# Residue replacements in a minibinder against archaeal ribosomal protein eS6

The target is the small ribosomal subunit protein eS6 from Archaea.

Target sequence: MPEFKLVISNPENGETYQKEISGNEGNELIGKKIGENIQGETLGLTGYQLTITGGSDSDGIPMRKDIQGPARKKVLVSGGQGFNPTRDGERKRKTVRGSQVSEEITQINMKVSQKGDKDLQELLTPETEAE

Starting binder sequence: GKLTEEKLDKIISEVKDPRVRRILELAKKDFFKNPGAVMMMLAMELDDDDYFEVRRLFKKYGVEPPLPKNPELAEKLLKRVKREMQ

A model of the two together, with the target as the first chain:
């Protein structure tokens, strides 16, 4: 079952809120992509509209908007203006992650795209103070 | 644990690659202001071997390394760091 840490930014006041979700609520985010709008009712944030801005998996590999799919991809980064081989026989490997949320994601970054009637603080519980 | 300047200095001193140490030195102050953005910058610039070495070193000193975020700020930090390394 997926478990996600939501990091929600409110552009009106510049504050950031955190919410942990799991189970069926987490399943609703599987398959969503960076840039996609999420109805707040899915997350217990009635009246709000949220936009996925990014995310990270448990290894700290960030999602990239320009990469299709949910999977990690390994790329070889060969010599160029910003990279040269520094060791004989070694190639630089870099793991990137696609733009689609999967159960391997640990943190989902979001922003409020439409405000609801209640304050986010009332709908959200700070991770350490309310639980 | 909480990250301190002393712990960060020890982490930096244990990084094997001198280029990675220099990047971390140049971003040290930003780490205390915007730790997620610095981690994003590292994820963007470092290969897997170096990036995961840094994350392991944080854990070695009892600090959970932040998950990367804020790619816009991370790009600004990277541009600054690259200028200062030239």
């Amino acid at each position: 079952m997926p478990e996600f840490k939501l990091v929600i930014s409110n552009p009106e006041n510049g504050e950031t809120y955190q919410k942990e979700i799991s189970g069926n609520e987490g399943n609703e985010l599987i398959g969503k992509k960076i840039g996609e709008n999420i109805q707040g009712e899915t997350l217990g944030l009635t009246g709000y509209q949220l936009t996925i801005t990014g995310g990270s998996d448990s290894d700290g590999i960030p999602m990239r908007k320009d990469i299709q799919g949910p999977a990690r991809k390994k790329v070889l980064v060969s010599g160029g203006q910003g990279f040269n081989p520094t060791r004989d026989g070694e190639r630089k490997r870099k793991t990137v992650r696609g733009s689609q949320v999967s159960e391997e994601i640990t943190q989902i970054n979001m922003k409020v795209s439409q405000k609801g009637d209640k304050d986010l603080q009332e709908l959200l519980t700070p991770e350490t103070e309310a639980e | 644990g909480k990250l301190t300047e002393e712990k960060l200095d020890k982490i930096i001193s244990e990084v094997k690659d001198p280029r990675v140490r220099r990047i971390l030195e140049l971003a040290k102050k930003d780490f205390f202001k915007n730790p997620g953005a610095v981690m994003m910058m590292l994820a963007m610039e470092l290969d897997d071997d170096d990036y995961f070495e840094v994350r392991r070193l944080f854990k070695k000193y009892g600090v959970e390394p932040p998950l990367p975020k804020n790619p816009e700020l991370a790009e600004k930090l990277l541009k600054r760091v690259k200028r200062e390394m030239q």

All structures and binding effects described here are computed predictions, and none has been measured.

## Candidate 1: Met40Asn

Met40Asn, in the binder's third helix, is expected to reduce affinity relative to the starting design. Methionine rests against target Pro62, whereas the asparagine variant cannot be placed reliably on the target. A short, polar amide is probably a poor partner for the nonpolar proline ring.

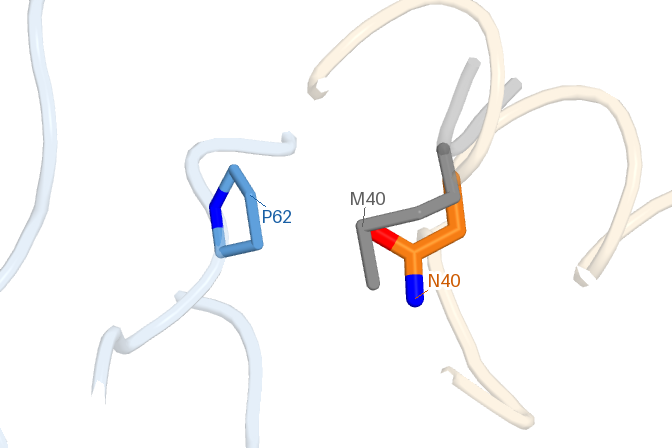
Met40Asn beside target Pro62, with the old side chain in gray, the new one in orange and the target in blue. These views use one predicted model apiece and draw its polar contacts as dashes; some don't hold up in repeat predictions, and the text doesn't count them.

## Candidate 2: Pro68Ala

With Pro68Ala, the binder is predicted to bind more weakly. This loop proline lies against target Gly60 and hydrogen-bonds through its backbone to target Ser56. Alanine leaves the binding arrangement uncertain, perhaps because the ring helps hold the loop in shape.

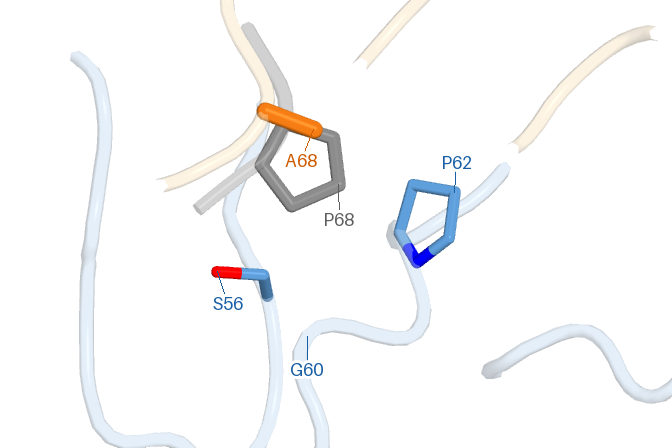
Pro68Ala with target Ser56, Gly60 and Pro62.

## Candidate 3: Phe52Lys

Phe52Lys, in the fourth helix, is expected to lower affinity. The phenyl ring contacts target Asp59 and Ile61. Lysine could in principle pair with the aspartate, but no dependable complex emerges, suggesting that charge cannot substitute for the ring's packing.

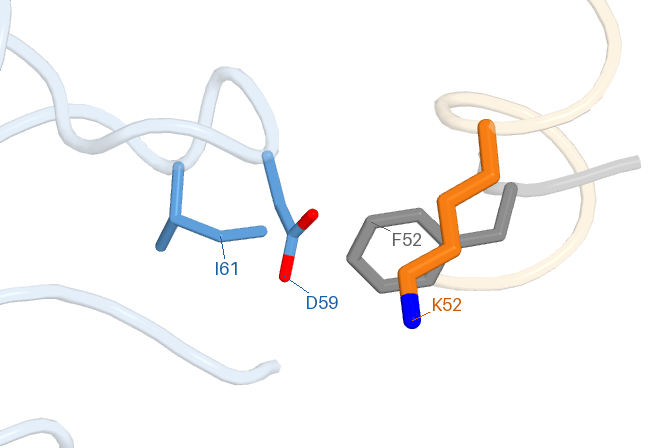
Phe52Lys with target Asp59 and Ile61.

## Candidate 4: Met40Glu

Met40Glu is predicted to weaken binding. Methionine's contact with target Pro62 gives way to an unresolved complex. Glutamate is closer to methionine in length than asparagine is, so polarity may be the shared problem.

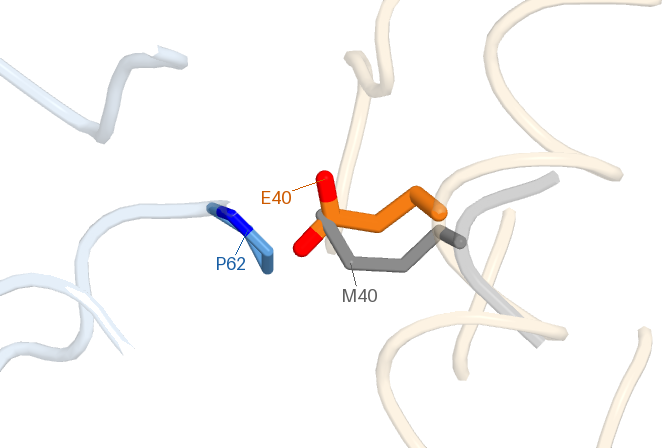
Met40Glu beside target Pro62.

## Candidate 5: Leu46Gln

The loop replacement Leu46Gln is expected to reduce affinity. Leucine only grazes target Lys94, yet with glutamine the binder has no well-defined placement. So slight a contact does not explain the result.

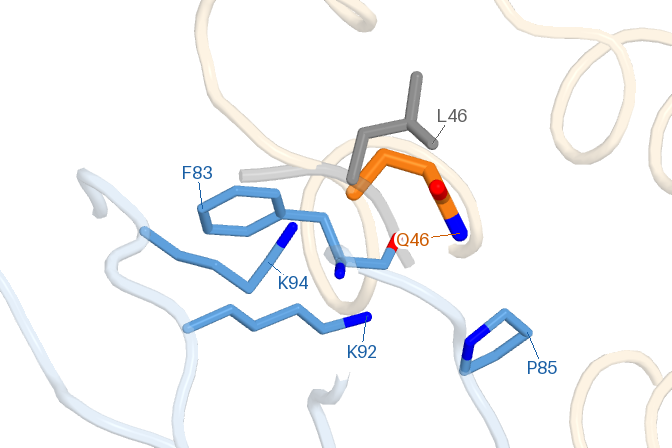
Leu46Gln with target Phe83, Pro85, Lys92 and Lys94.

## Candidate 6: Leu46Tyr

The Leu46Tyr variant is predicted to bind more weakly. A large aromatic group replaces the leucine that brushes target Lys94, and the binding mode becomes unclear. The loop may prefer leucine's shape and nonpolar character.

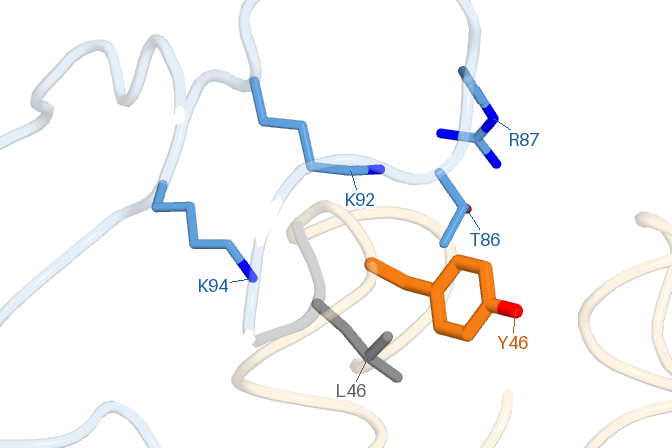
Leu46Tyr with target Thr86, Arg87, Lys92 and Lys94.

## Candidate 7: Pro68Asn

Pro68Asn lowers the expected affinity. The complex is too uncertain to show whether the contacts with target Ser56 and Gly60 survive. Like alanine, asparagine frees a backbone that proline restrains, a plausible cause of both results.

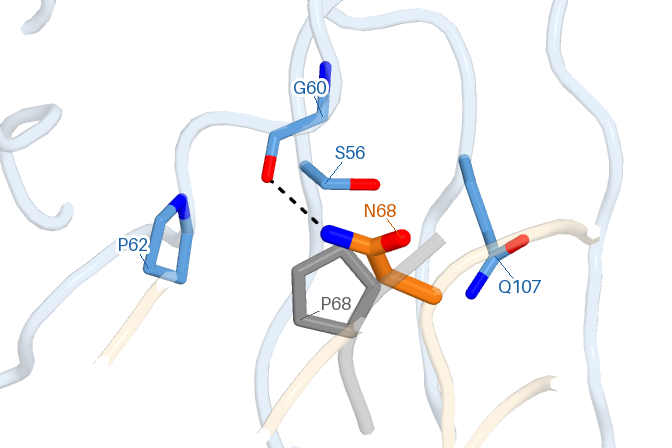
Pro68Asn with target Ser56, Gly60, Pro62 and Gln107.

## Candidate 8: Phe52Leu

For Phe52Leu, the prediction is weaker binding, with no trustworthy bound structure. Leucine is still hydrophobic, so the surface formed by target Asp59 and Ile61 may need a broad, flat ring. The starting sequence remains the best design so far.

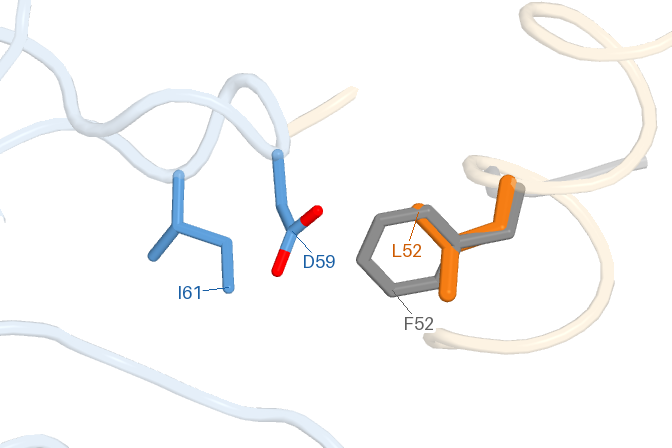
Phe52Leu laid onto the earlier design's pose, with target Asp59 and Ile61.

## Candidate 9: Met44Asn

Met44Asn, in the third helix, is expected to enhance affinity. Both residues make a backbone hydrogen bond to target Lys94, and the new contacts appear elsewhere: binder Ile23 and Met41 meet target Phe83, and binder Glu45 meets target Gly82. The smaller side chain may let this target loop settle closer. Asn44 is carried forward.

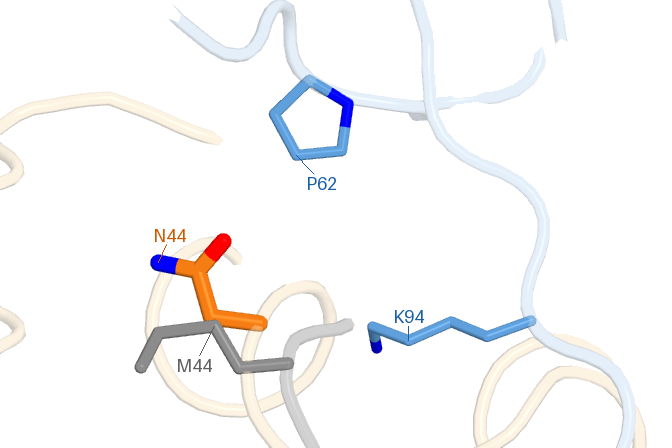
Met44Asn with target Pro62 and Lys94.

## Candidate 10: Lys69Tyr

With Lys69Tyr added, the design is predicted to bind more tightly. The loop lysine only skims target Val7, Gln18, Gln107 and Asn109, whereas tyrosine lies against target Val7, Thr16 and Asn109. A rigid ring probably covers these strands better than a flexible, charged chain. Although binder Asp48 loses contact with target Arg93, and binder Met85 with target Phe83, Tyr69 joins Asn44 in the best design so far.

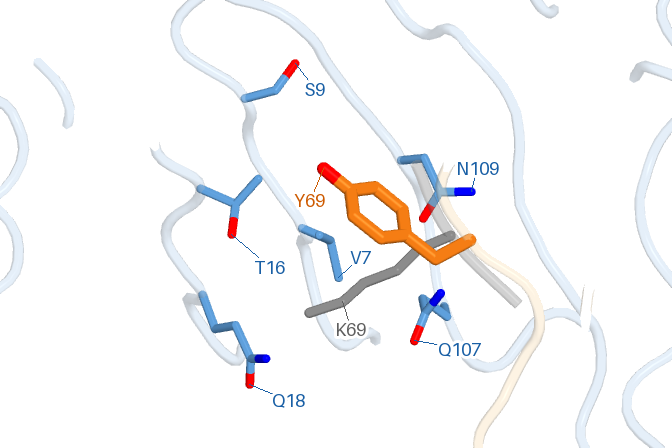
Lys69Tyr with target Val7, Ser9, Thr16, Gln18, Gln107 and Asn109.

## Candidate 11: Met40Glu

On the design carrying Asn44 and Tyr69, Met40Glu is expected to reduce affinity. Glutamate gives up the contact with target Pro62 and finds no lasting partner, which supports a nonpolar preference here. Binder Asp48 regains contact with target Arg93, but binder Leu46 loses a backbone hydrogen bond to target Lys94.

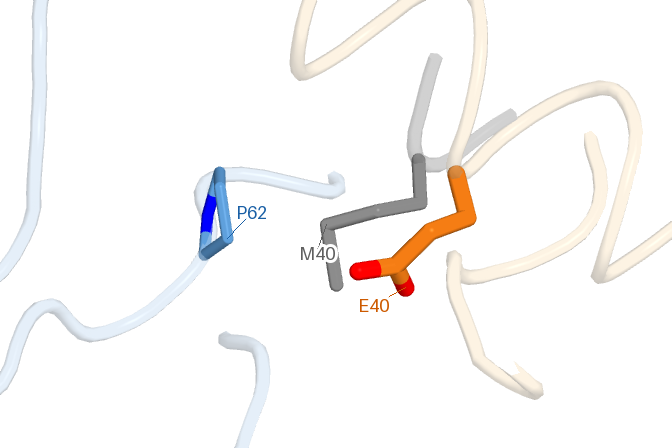
Met40Glu next to target Pro62.

## Candidate 12: Pro68Gly

Pro68Gly is predicted to loosen binding. Proline at this stage touches target Gly60 and makes backbone hydrogen bonds to target Ser56 and Gln107. Glycine bonds to target Gln107 and Asn109 but offers no packing. Binder Met40 also parts from target Pro62, and binder Lys82 from target Gly82. Backbone bonds apparently cannot make up for the ring.

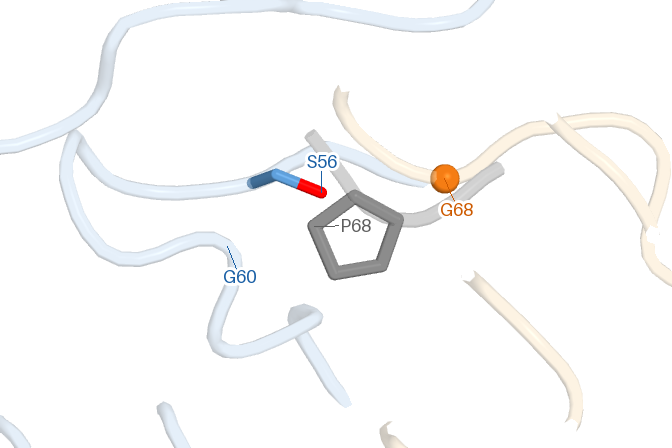
Pro68Gly with target Ser56 and Gly60.

## Candidate 13: Leu42Val

Leu42Val, in the third helix, is expected to lower affinity. Neither residue touches the target consistently, so the contacts offer no explanation. Valine is less favorable in helices and could act through the binder's own fold.

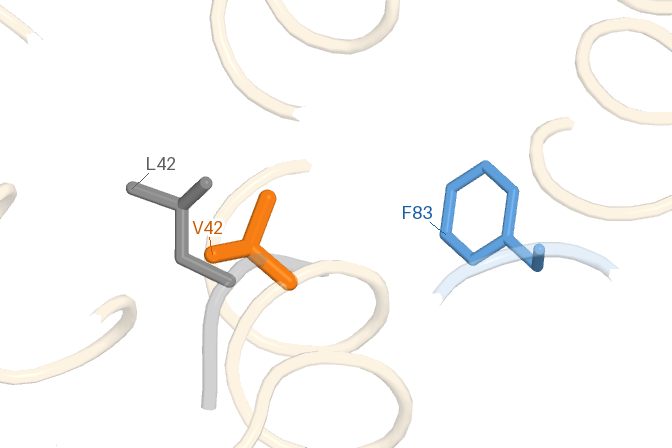
Leu42Val with target Phe83.

## Candidate 14: Leu42Glu

The Leu42Glu variant is predicted to bind more weakly. Like leucine, glutamate has no persistent target contact. Together with the valine result, this hints that leucine supports the helix that presents neighboring residues to the target.

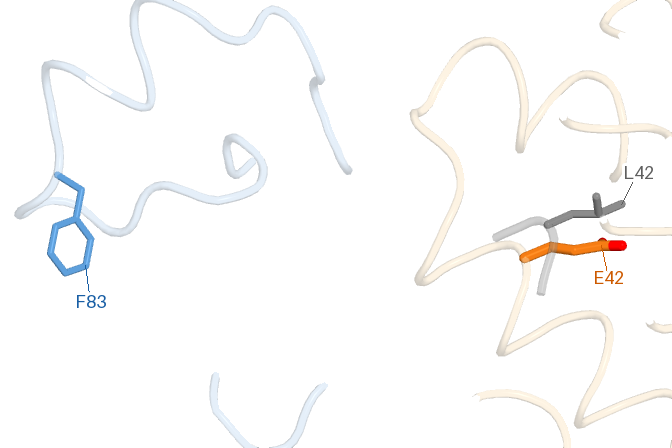
Leu42Glu with target Phe83.

## Candidate 15: Leu46Gln

Applied to the best design so far, Leu46Gln is expected to reduce affinity. Leucine now sits against target Phe83 and forms a backbone hydrogen bond to target Lys94. Glutamine exchanges these for a hydrogen bond to target Asn84, seemingly poor compensation for nonpolar packing. Contacts of binder Met40 with target Pro62 and binder Lys82 with target Gly82 also disappear.

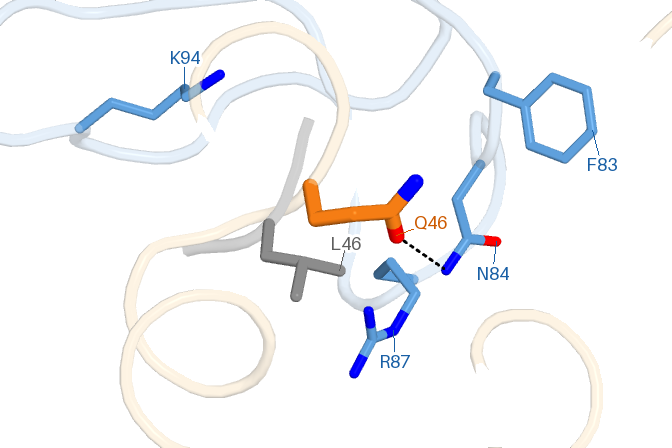
Leu46Gln with target Phe83, Asn84, Arg87 and Lys94.

## Candidate 16: Ala43Tyr

With Ala43Tyr in the third helix, the binder is predicted to bind far more tightly. Alanine touches target Pro62 and makes a backbone hydrogen bond to target Lys94. Tyrosine keeps these interactions, adds packing against target Gly82 and Lys94, and hydrogen-bonds to the backbone of target Thr95. It appears to fill space that a methyl group cannot, with its hydroxyl as an anchor.

The binder shifts on the target, bringing its Pro68 against target Ser56 and Pro62. Binder Ile23 leaves target Phe83, binder Asp47 leaves target Lys92, and binder Asn44 loses its backbone bond to target Lys94. Tyr43 is kept alongside Asn44 and Tyr69.

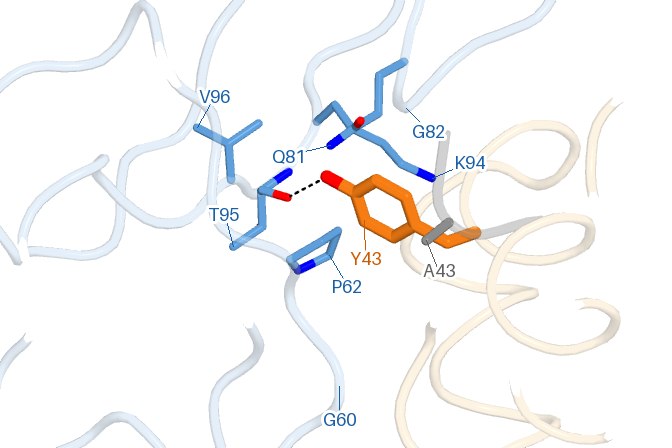
Ala43Tyr with target Gly60, Pro62, Gln81, Gly82, Lys94, Thr95 and Val96.

## Candidate 17: Tyr43Met

Tyr43Met is expected to reduce affinity sharply, and it yields no convincing complex. Methionine has neither the ring that fits among target Pro62, Gly82 and Lys94 nor the hydroxyl that reaches target Thr95. Hydrophobic bulk alone seems insufficient, though this replacement does not separate the roles of ring and hydroxyl.

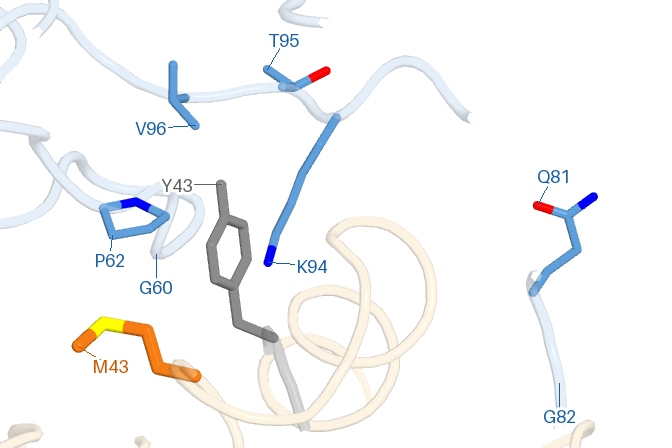
Tyr43Met with target Gly60, Pro62, Gln81, Gly82, Lys94, Thr95 and Val96.

## Candidate 18: Tyr51Asn

Tyr51Asn, in the fourth helix, gives a design predicted to bind much more weakly. Tyrosine covers target Gly60 and hydrogen-bonds to its backbone, while asparagine merely brushes target Lys94. Binder Pro68 also loses contact with target Pro62. Asparagine can donate hydrogen bonds but is probably too short to reach the glycine.

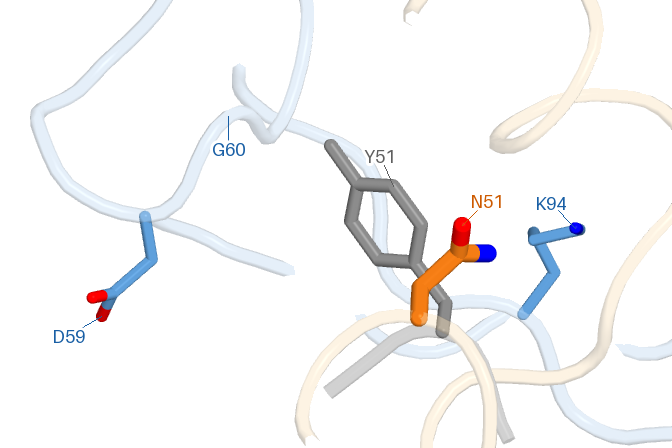
Tyr51Asn with target Asp59, Gly60 and Lys94.

## Candidate 19: Glu45Gln

Glu45Gln, in the third helix, leaves predicted affinity essentially unchanged. Glutamate has only a glancing contact with target Asn84. Glutamine rests against target Gly82 and Phe83, and binder Leu78 and Lys82 also reach that phenylalanine. The added contacts bring no clear computed benefit, so Glu45 stays.

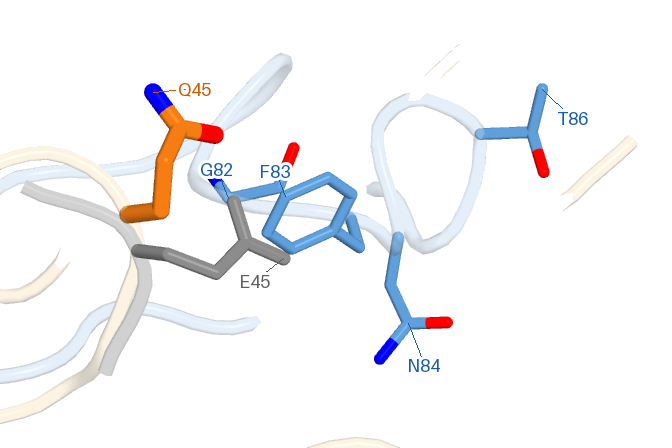
Glu45Gln with target Gly82, Phe83, Asn84 and Thr86.

## Final design: Ala43Tyr + Met44Asn + Lys69Tyr

The best design overall carries Ala43Tyr + Met44Asn + Lys69Tyr. It is predicted to bind far more tightly than the starting design, and its interface is modelled with confidence.

Final binder sequence: GKLTEEKLDKIISEVKDPRVRRILELAKKDFFKNPGAVMMMLYNELDDDDYFEVRRLFKKYGVEPPLPYNPELAEKLLKRVKREMQ

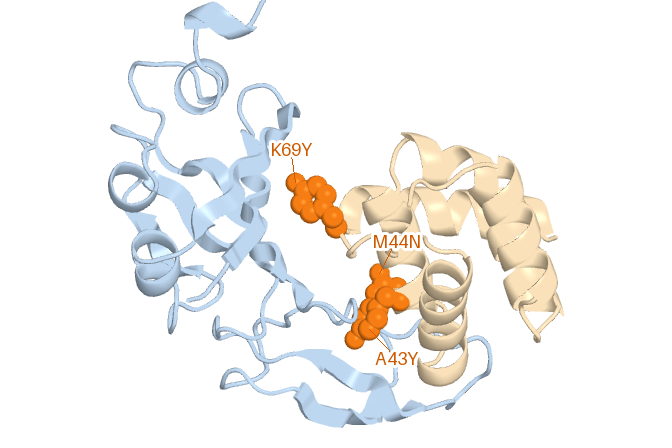
The final complex, with the target in pale blue, the binder in pale orange and the side chains that differ from the start as orange spheres.

## What this target wants from a binder

The predictions favor aromatic side chains, especially tyrosines that combine packing with a hydrogen bond to the target backbone. Binder Tyr43 fits among target Pro62, Gly82 and Lys94 while bonding to Thr95, and binder Tyr51 both covers and bonds to target Gly60. Replacing either causes the largest predicted losses. Binder Tyr69 suits the target strands at Val7, Thr16 and Asn109, and binder Phe52 suits target Ile61.

Binder position 68 favors proline, lying against target Ser56, Gly60 and Pro62. Position 44 favors asparagine over methionine, and in the final model it hydrogen-bonds to the target loop from Gly82 to Asn84. Other binder residues contribute contacts but are untested by replacement: Asp48 forms a salt bridge with target Lys94 and hydrogen-bonds to target Thr95, Arg55 bonds to the backbone of target Asp59, and Leu67 rests on target Ser58, Thr106 and Gln107.

The predictions argue against removing the binder's rings at positions 43, 51, 52 and 68. In the designs where they are tested, nonpolar Met40, Leu42 and Leu46 also fare better than every replacement tried, even when they scarcely reach the target. Sparse contact therefore does not make a position safe to change, and added contact does not guarantee higher predicted affinity.